The target is an amidohydrolase from Odoribacteraceae, possibly a single domain of it.

Target sequence: MSLRKIAANYIFVPGYPLVKNGYVVLENGRIADVVDTGGVIQEIQGLEFYGGMLVTDMLLTMKIKLPPEGELIPFLEEIYTRFHSVPQGIALLKGADLPRLAFRPGTCLERLL

Starting minibinder: QPDPNFGSVRFFDENGNPLRVTSRQAARAYRLYRRYEAEIERQKAAGLPVEEDLVFIEFLELFLERENQ

Co-folded model of the target and the binder:
């Protein structure tokens, strides 16, 4: 049994709106909950707070190619319409321009287990 | 209201590497970040140009960089 509470600057996973500074409850590598904290960073025992954005790891499974530029949210929304309602894991979106919510050259994904 | 102490929170950069930050540093950085965030929102609401709009981990990294000089 593995239980992790993982926060990031942003969380955008299928089935939830964009969340800032909130956290995901990851149970055995799968999203069990997404907690919107109203933009407040909460002190929670065992919390891991990452730079970057948390997205679904299905982007890696489906081998989705990330563009070198453009807006993050519209791209992810379009891709997420292809996903059915199933439990999914998370990945860290690295190297993006988070203040502008935009891709950069070299933006990439790393699966978090 | 007491500030969060962050003693049980671990921080990582956007590449997944752990940040070397004490709970005191994180709490102070977060306190400053909240004021920064409020000023950015005020500028946006007033229609002013915003030069930077840092997310917390970027703010924290700059805070730590300044502390180490």
């Amino acid at each position: 049994m593995s239980l992790r509470k993982i926060a990031a600057n942003y969380i955008f996973v299928p089935g939830y709106p964009l969340v800032k500074n909130g956290y995901v409850v990851l149970e055995n590598g799968r999203i069990a909950d997404v907690v919107d904290t109203g933009g407040v960073i909460q002190e929670i025992q065992g919390l891991e707070f990452y730079g970057g954005m948390l997205v679904t790891d299905m982007l890696l499974t489906m081998k989705i190619k990330l563009p070198p530029e453009g807006e993050l949210i519209p791209f992810l929304e379009e891709i997420y319409t292809r996903f059915h309602s199933v439990p999914q894991g998370i990945a860290l979106l690295k190297g993006a321009d988070l203040p502008r919510l935009a891709f950069r050259p070299g933006t990439c994904l790393e699966r978090l287990l | 209201q007491p500030d969060p102490n962050f003693g049980s929170v671990r921080f990582f950069d956007e590449n997944g590497n752990p940040l070397r930050v004490t709970s005191r540093q994180a709490a102070r950085a977060y306190r400053l970040y909240r004021r920064y965030e409020a000023e950015i929102e005020r500028q946006k609401a007033a229609g002013l140009p915003v030069e930077e709009d840092l997310v917390f981990i970027e703010f924290l990294e700059l805070f730590l960089e300044r502390e180490n000089q």

All structures and binding effects described here are computational predictions, not measurements.

In silico, E52P should greatly lower affinity relative to the starting design, the first baseline. Neither glutamate nor proline at this binder loop position holds a steady contact with the target. The losses are distant: binder S8 leaves target Q45 and G46, and binder V9 leaves target E43, although binder E14 gains a hydrogen bond to the backbone of target G95. Proline restricts backbone geometry, so it may alter how the whole binder sits.

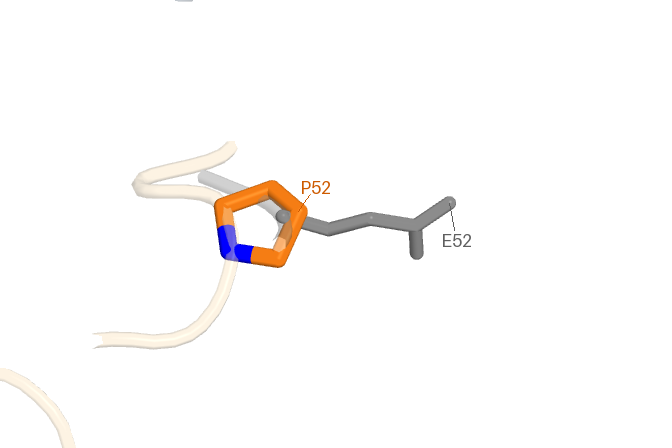
E52P, with no target residue near enough to draw; close-ups show the old side chain in gray, the new in orange and target residues in blue. Dashes in these pictures mark polar contacts in a single prediction; the text goes by what most predictions agree on, which may be fewer bonds.

Adding D13K, R34L and F56Y to the binder is predicted to make binding much weaker. The substituted positions keep their roles: strand residue 13 grazes the target, helix residue 34 has no lasting contact, and Y56 lies against target I41 and F49 as phenylalanine did. Binder I57, however, loses its backbone hydrogen bond to target N9. A hydroxyl may suit that hydrophobic patch poorly, but the charge changes at 13 and 34 could also be responsible.

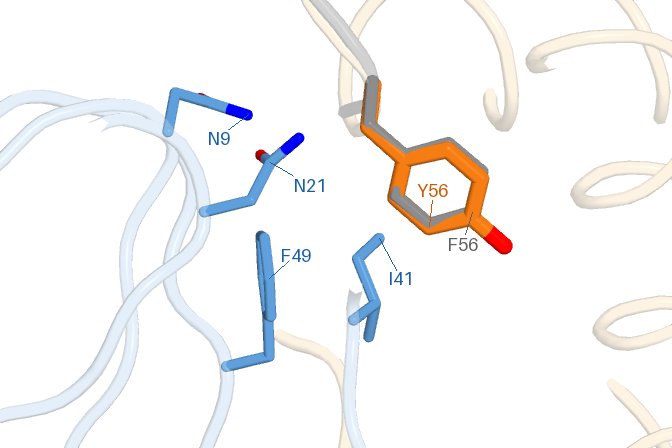
F56Y beside target N9, N21, I41 and F49.

The variant with F6W, Y30E and I57V has far lower predicted affinity than the baseline. No reliable binding arrangement emerges, so only the old contacts can be read. Binder F6, in a loop, and Y30, in the first helix, both rest on target I41, and Y30 hydrogen-bonds to its backbone. Binder I57, in the second helix, covers target N9, F49 and G51. Disturbing this largely nonpolar cover at several points plausibly costs too much.

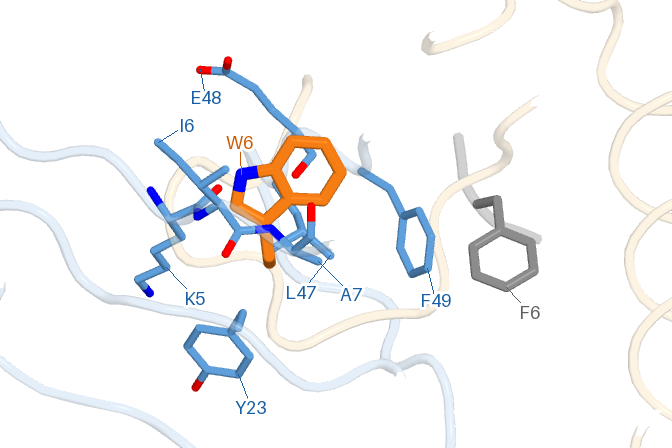
F6W laid onto the baseline pose, with target residues including Y23, L47, E48 and F49.

In the model, V9W, F11W and D53Y together should sharply reduce affinity. The complex again cannot be placed with confidence. In the baseline, the binder's first strand sets V9 against target E43 and L47, and F11 against target F49, while loop residue D53 only brushes target P99. Tryptophans may be too bulky for a strand that runs so close to the target, though D53Y cannot be excluded as a cause.

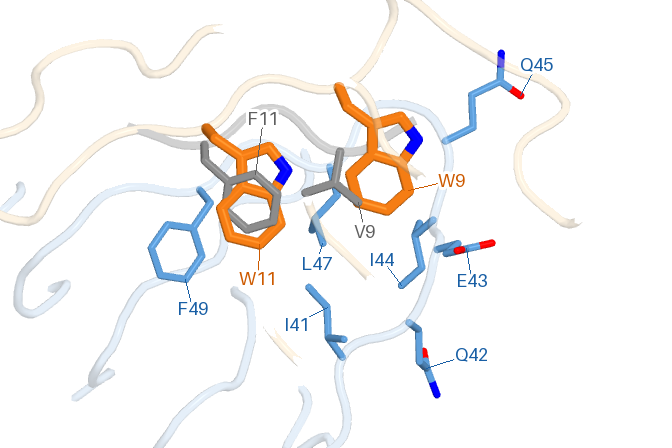
V9W and F11W near target I41, E43, L47 and F49.

Introducing V55I is expected to weaken binding. Valine, in the loop before the binder's second helix, sits against target N9 and L98; isoleucine keeps these contacts and reaches target P99. Meanwhile binder E58 loses P99, and binder I57 loses its backbone hydrogen bond to target N9. The extra carbon seems to displace its neighbors, so a larger contact at one position need not improve the interface.

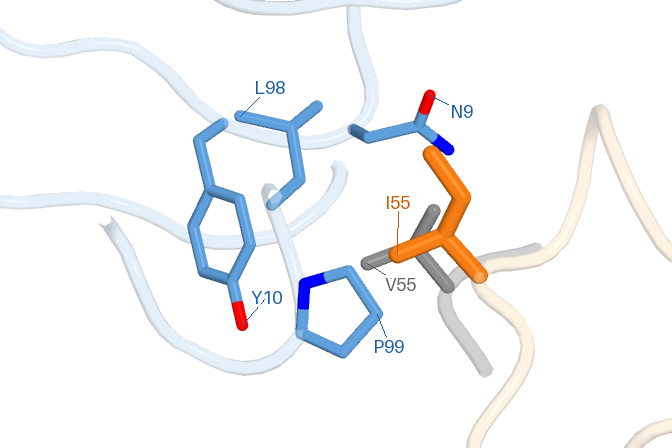
V55I among target N9, Y10, L98 and P99.

For the variant carrying V9I, F12L and Y30F, computed affinity falls far below the baseline. Binder I9 only skims the surface where valine met target E43 and L47. Binder L12 preserves the backbone hydrogen bonds to target F49 and G51 and still meets target Y50, but no longer covers target E48. Binder F30, lacking a hydroxyl, cannot hydrogen-bond to the backbone of target I41 and retains only a faint contact. Each substitution is conservative, yet each gives something up.

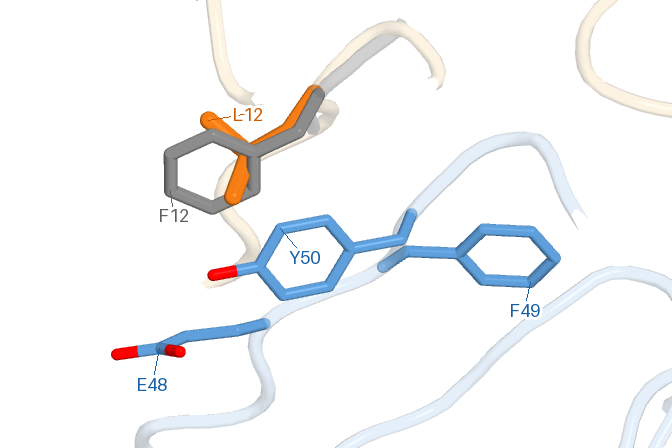
F12L beside target E48, F49 and Y50.

In silico, F6H should lower affinity for the target. Phenylalanine in this binder loop leans on target I41, whereas the smaller, more polar histidine finds no stable partner. Binder S8 also loses target Q45, and binder E58 loses target P99. The aliphatic side chain of I41 probably favors a nonpolar ring as its neighbor.

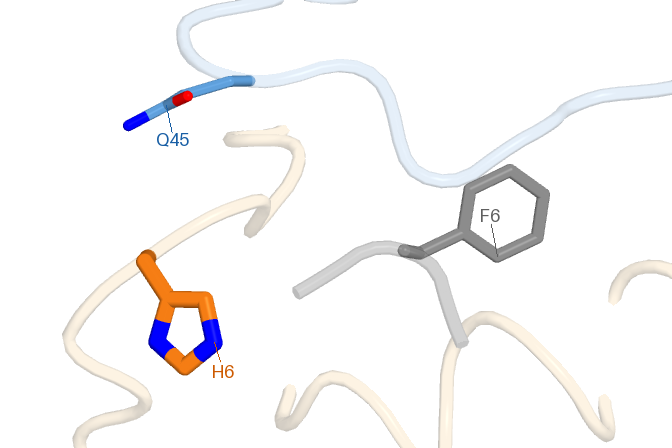
F6H near target Q45, with the old binder laid onto the new pose.

Adding N5Q, G7K and G16M is predicted to make binding tighter, and this variant becomes the baseline. Binder loop residues 5 and 7, which scarcely met target E43, now form backbone hydrogen bonds to it, as does F6 between them. In the loop after the first strand, methionine replaces a glycine that merely grazed the target and spreads over target Y50, L92, E110 and L112. Binder E14 also gains a hydrogen bond to the backbone of target G95. A flexible, nonpolar side chain suits that mostly hydrophobic patch, but the benefit cannot be divided among the substitutions.

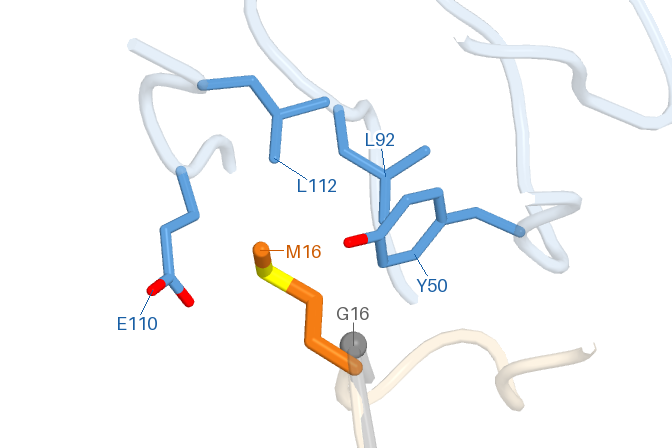
G16M among target Y50, L92, E110 and L112.

The D53E variant has much lower modelled affinity than the new baseline. Aspartate in this binder loop lightly touches target K20 and P99; glutamate keeps the charge but brushes only P99. These marginal contacts do not explain so large an effect.

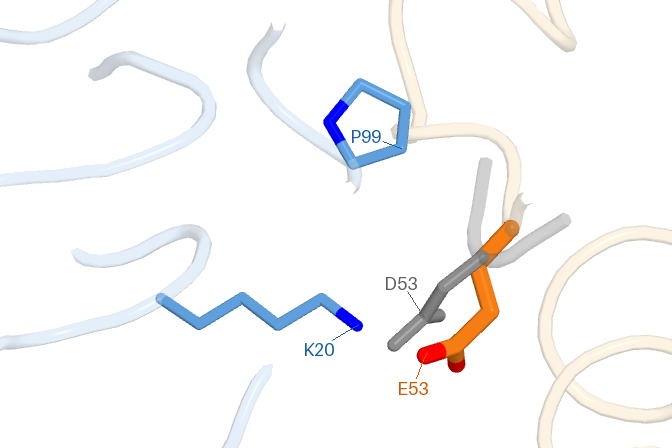
D53E near target K20 and P99.

By calculation, P4Y, F6Y and F12I should cut affinity severely. The prediction settles on no dependable complex. Binder P4 had little contact, but F6 lay on target I41, and F12 covered target E48 and Y50 while pairing its backbone with target F49 and G51. Isoleucine, like leucine earlier, lacks the broad ring of F12, although neither replacement is tested alone and the loop tyrosines may contribute.

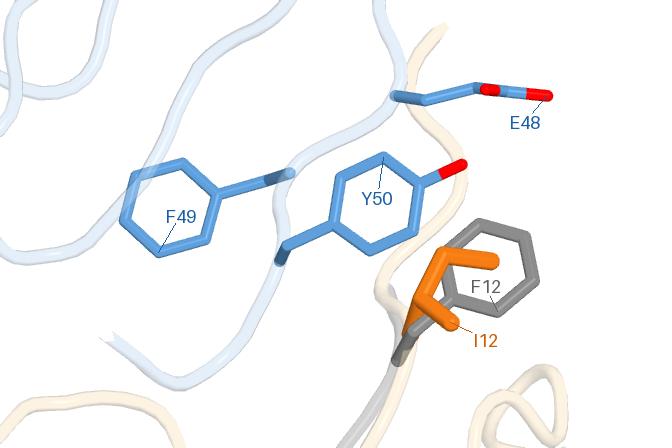
F12I beside target E48, F49 and Y50.

Combining E14H, M16H and V55I is expected to loosen binding considerably. Binder H14 lacks the glutamate's hydrogen bond to the backbone of target G95. Binder H16 gains a hydrogen bond to target E110 but gives up target L92. Binder I55 again reaches target P99 as binder E58 loses it, while binder F56 leaves target F49 and binder I57 leaves target N9. The new polar contact apparently cannot offset these losses, and V55I was already unfavorable alone.

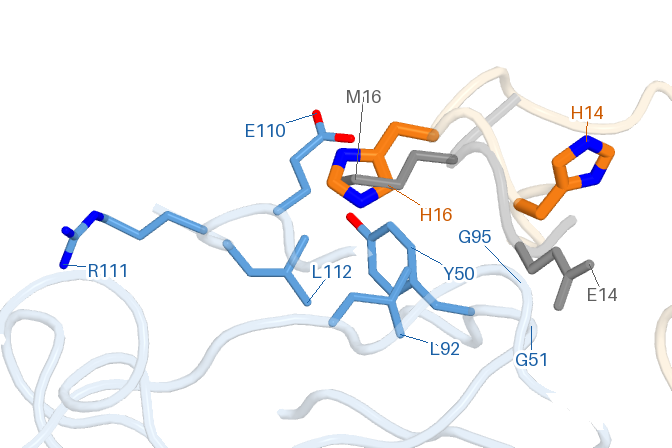
M16H and E14H near target Y50, G51, L92, G95, E110 and L112.

With E58S, predicted affinity is far lower than the baseline's. The variant yields no trustworthy placement on the target. Glutamate in the binder's second helix rests against target P99, and serine is probably too short to do so. That contact alone hardly accounts for the outcome; serine's weaker tendency to form helices, or the lost charge, may also matter.

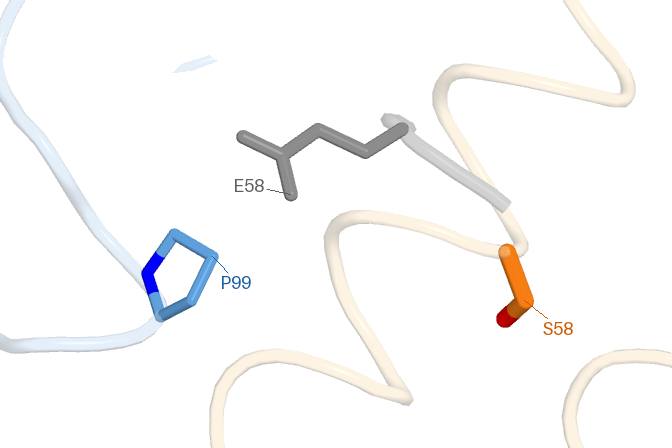
E58S laid onto the baseline pose, beside target P99.

In silico, F12L, D53I and F56N should lower affinity substantially. How this variant would sit on the target is unresolved. It removes the ring of binder F12 from target E48 and Y50, and that of binder F56 from target I41 and F49, where polar asparagine seems a poor match. It also replaces binder D53, already shown to be sensitive, so any of the substitutions could be at fault.

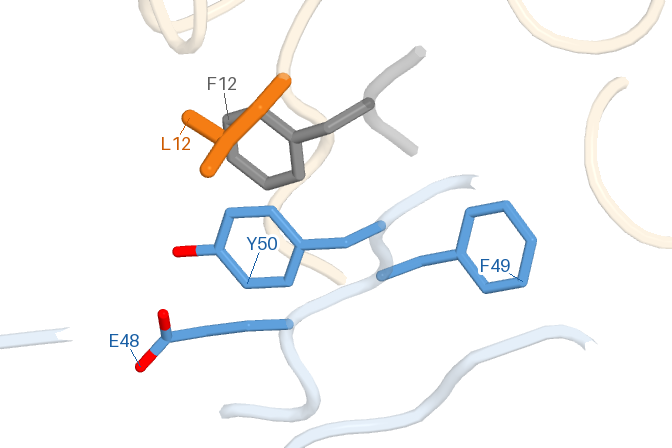
F12L next to target E48, F49 and Y50.

Making the substitution E37D is predicted to weaken binding greatly. Both acids, projecting from the binder's first helix, form a salt bridge with target K20. Elsewhere, binder Q5, F6 and V9 lose their contacts with target E43, while binder F6 picks up target Q42 and binder Y30 picks up target G39. The shorter aspartate may keep the bridge only by shifting the binder.

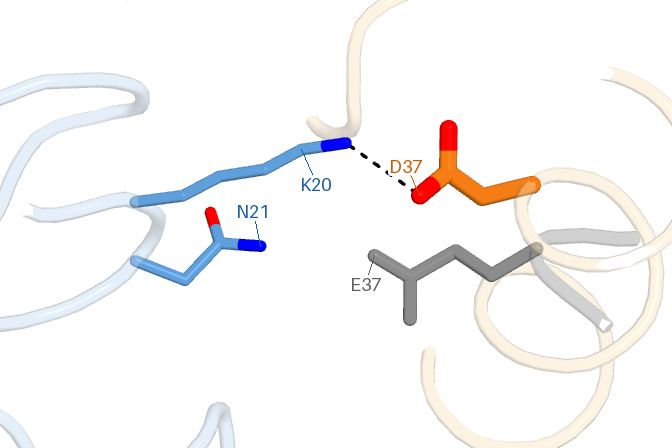
E37D near target K20 and N21.

The variant with F11I, Y33H and V55N shows a steep drop in computed affinity. Its position on the target is too uncertain to interpret. In the baseline, binder F11 meets target F49, binder V55 nestles against target N9, Y10 and L98, and helix residue Y33 only skirts target K20 and N21. Losing an aromatic pairing and making position 55 polar are both plausible costs, but neither is isolated.

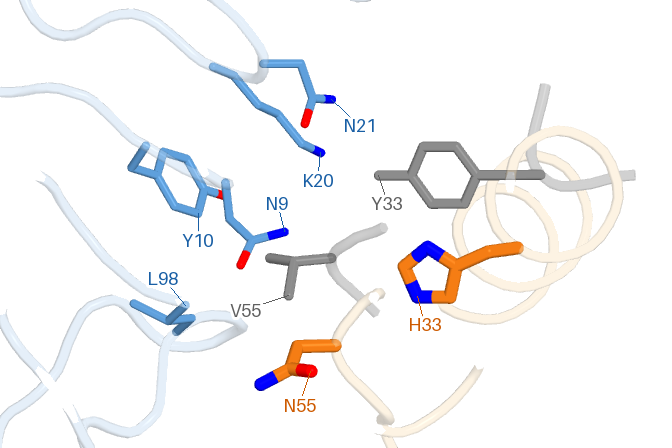
V55N and Y33H near target N9, Y10, K20, N21 and L98.

In the model, K7P, M16G and E58D should reduce affinity by a wide margin. Binder P7 lies against target E43 but has no amide hydrogen to donate, and the backbone hydrogen bonds to E43 from positions 7 and 5 disappear. Glycine at 16 vacates the patch around target Y50, L92, E110 and L112. Binder D58 has no steady contact with target P99, consistent with a need for side-chain length there. Much of the earlier gain in contacts is thus undone.

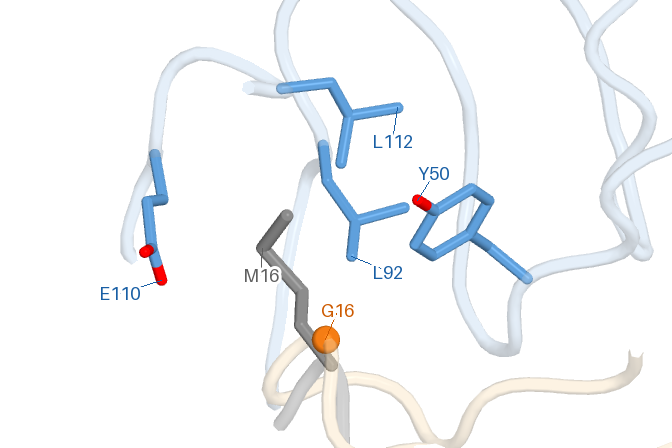
M16G beside target Y50, L92, E110 and L112.

Adding E14D to the binder is predicted to strengthen binding, and the substitution is carried into the baseline. Aspartate in this loop retains glutamate's contact with target G51 and its hydrogen bond to the backbone of target G95. The neighboring binder residue N15 now hydrogen-bonds to target K94. The shorter acid may draw the loop closer while keeping the carboxylate that histidine lacked.

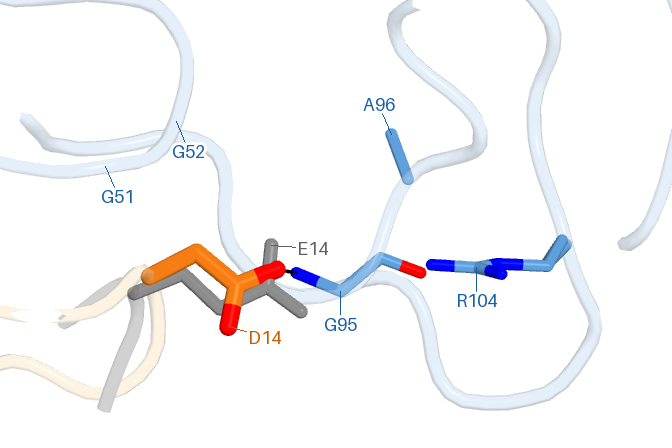
E14D near target G51, G52, G95, A96 and R104.

The S8H variant has about the same predicted affinity as the baseline and is not retained. Either residue in this binder loop lies against target Q45 and shares a main-chain hydrogen bond with target G46. That bond needs no particular side chain, which may explain the tolerance. A distant backbone hydrogen bond from binder E51 to target R100 is lost without evident cost.

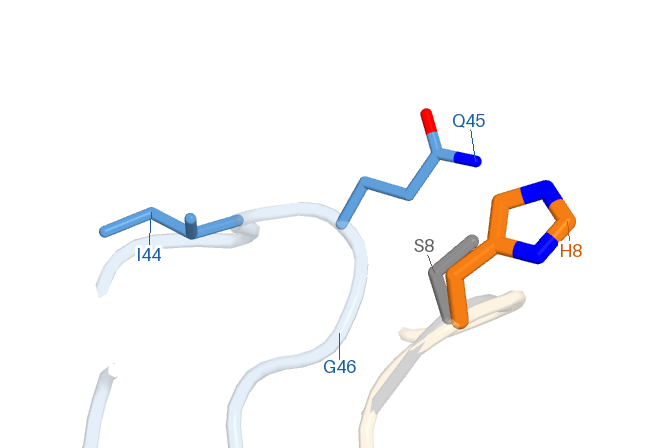
S8H beside target I44, Q45 and G46.

In silico, V55A should lower affinity for the target. Alanine keeps target N9 and meets target K20, but loses target Y10 and L98. Binder V9 also leaves target E43, and binder E51 leaves target R100. Gains elsewhere, including a salt bridge between binder R10 and target E48, do not appear to compensate. Since isoleucine is also unfavorable, valine seems to offer the best fit among the sizes tried.

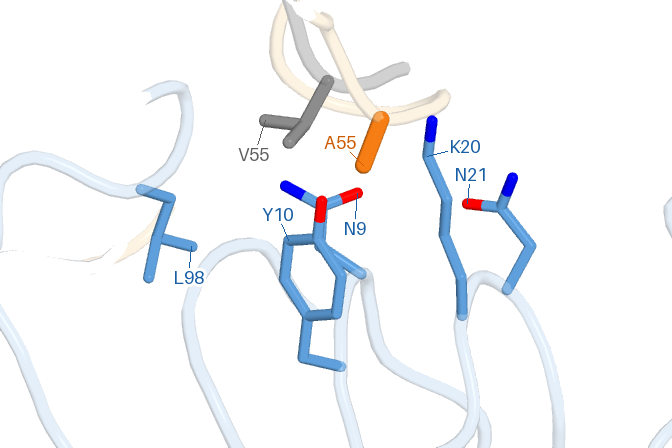
V55A among target N9, Y10, K20, N21 and L98.

The best design overall carries N5Q, G7K, E14D and G16M. Its interface is modelled with confidence, and its predicted binding is far stronger than that of the starting design.

Final sequence: QPDPQFKSVRFFDDNMNPLRVTSRQAARAYRLYRRYEAEIERQKAAGLPVEEDLVFIEFLELFLERENQ

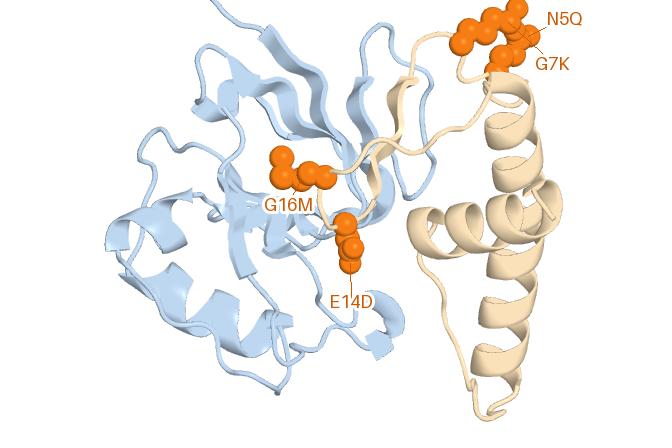
The final complex, with the target in pale blue, the binder in pale orange and the side chains that differ from the start as orange spheres.

The predictions favor a binder that pairs its backbone with the target's segment from G46 to G51, through binder positions 8, 10 and 12. Around this pairing they favor nonpolar side chains: binder V9 against target L47, F11 and I57 against target F49, F12 against target Y50, and F6 and F56 against target I41, whose backbone also bonds to the hydroxyl of binder Y30. Apart from F6, these preferences rest on combined substitutions and are less certain individually.

On either side of the strand, the favored design has binder residues 5 to 7 hydrogen-bonding through their backbone to target E43, a short acid at 14 near target G95, and methionine at 16 over target Y50, L92 and L112. Elsewhere the predictions favor valine at 55 against target N9, Y10 and L98, glutamate at 37 for target K20, glutamate at 58 beside target P99, and aspartate at 53 for reasons the contacts leave unclear. Position 8 tolerates histidine as well as serine.

The predictions argue against proline at binder position 52, histidine at 6, serine at 58 and, more tentatively, bulkier strand residues or the removal of interface rings. Even a conservative change needs care: a single carbon more or less at 14, 37, 53 or 55 shifts predicted affinity, and only at 14 is the shift favorable.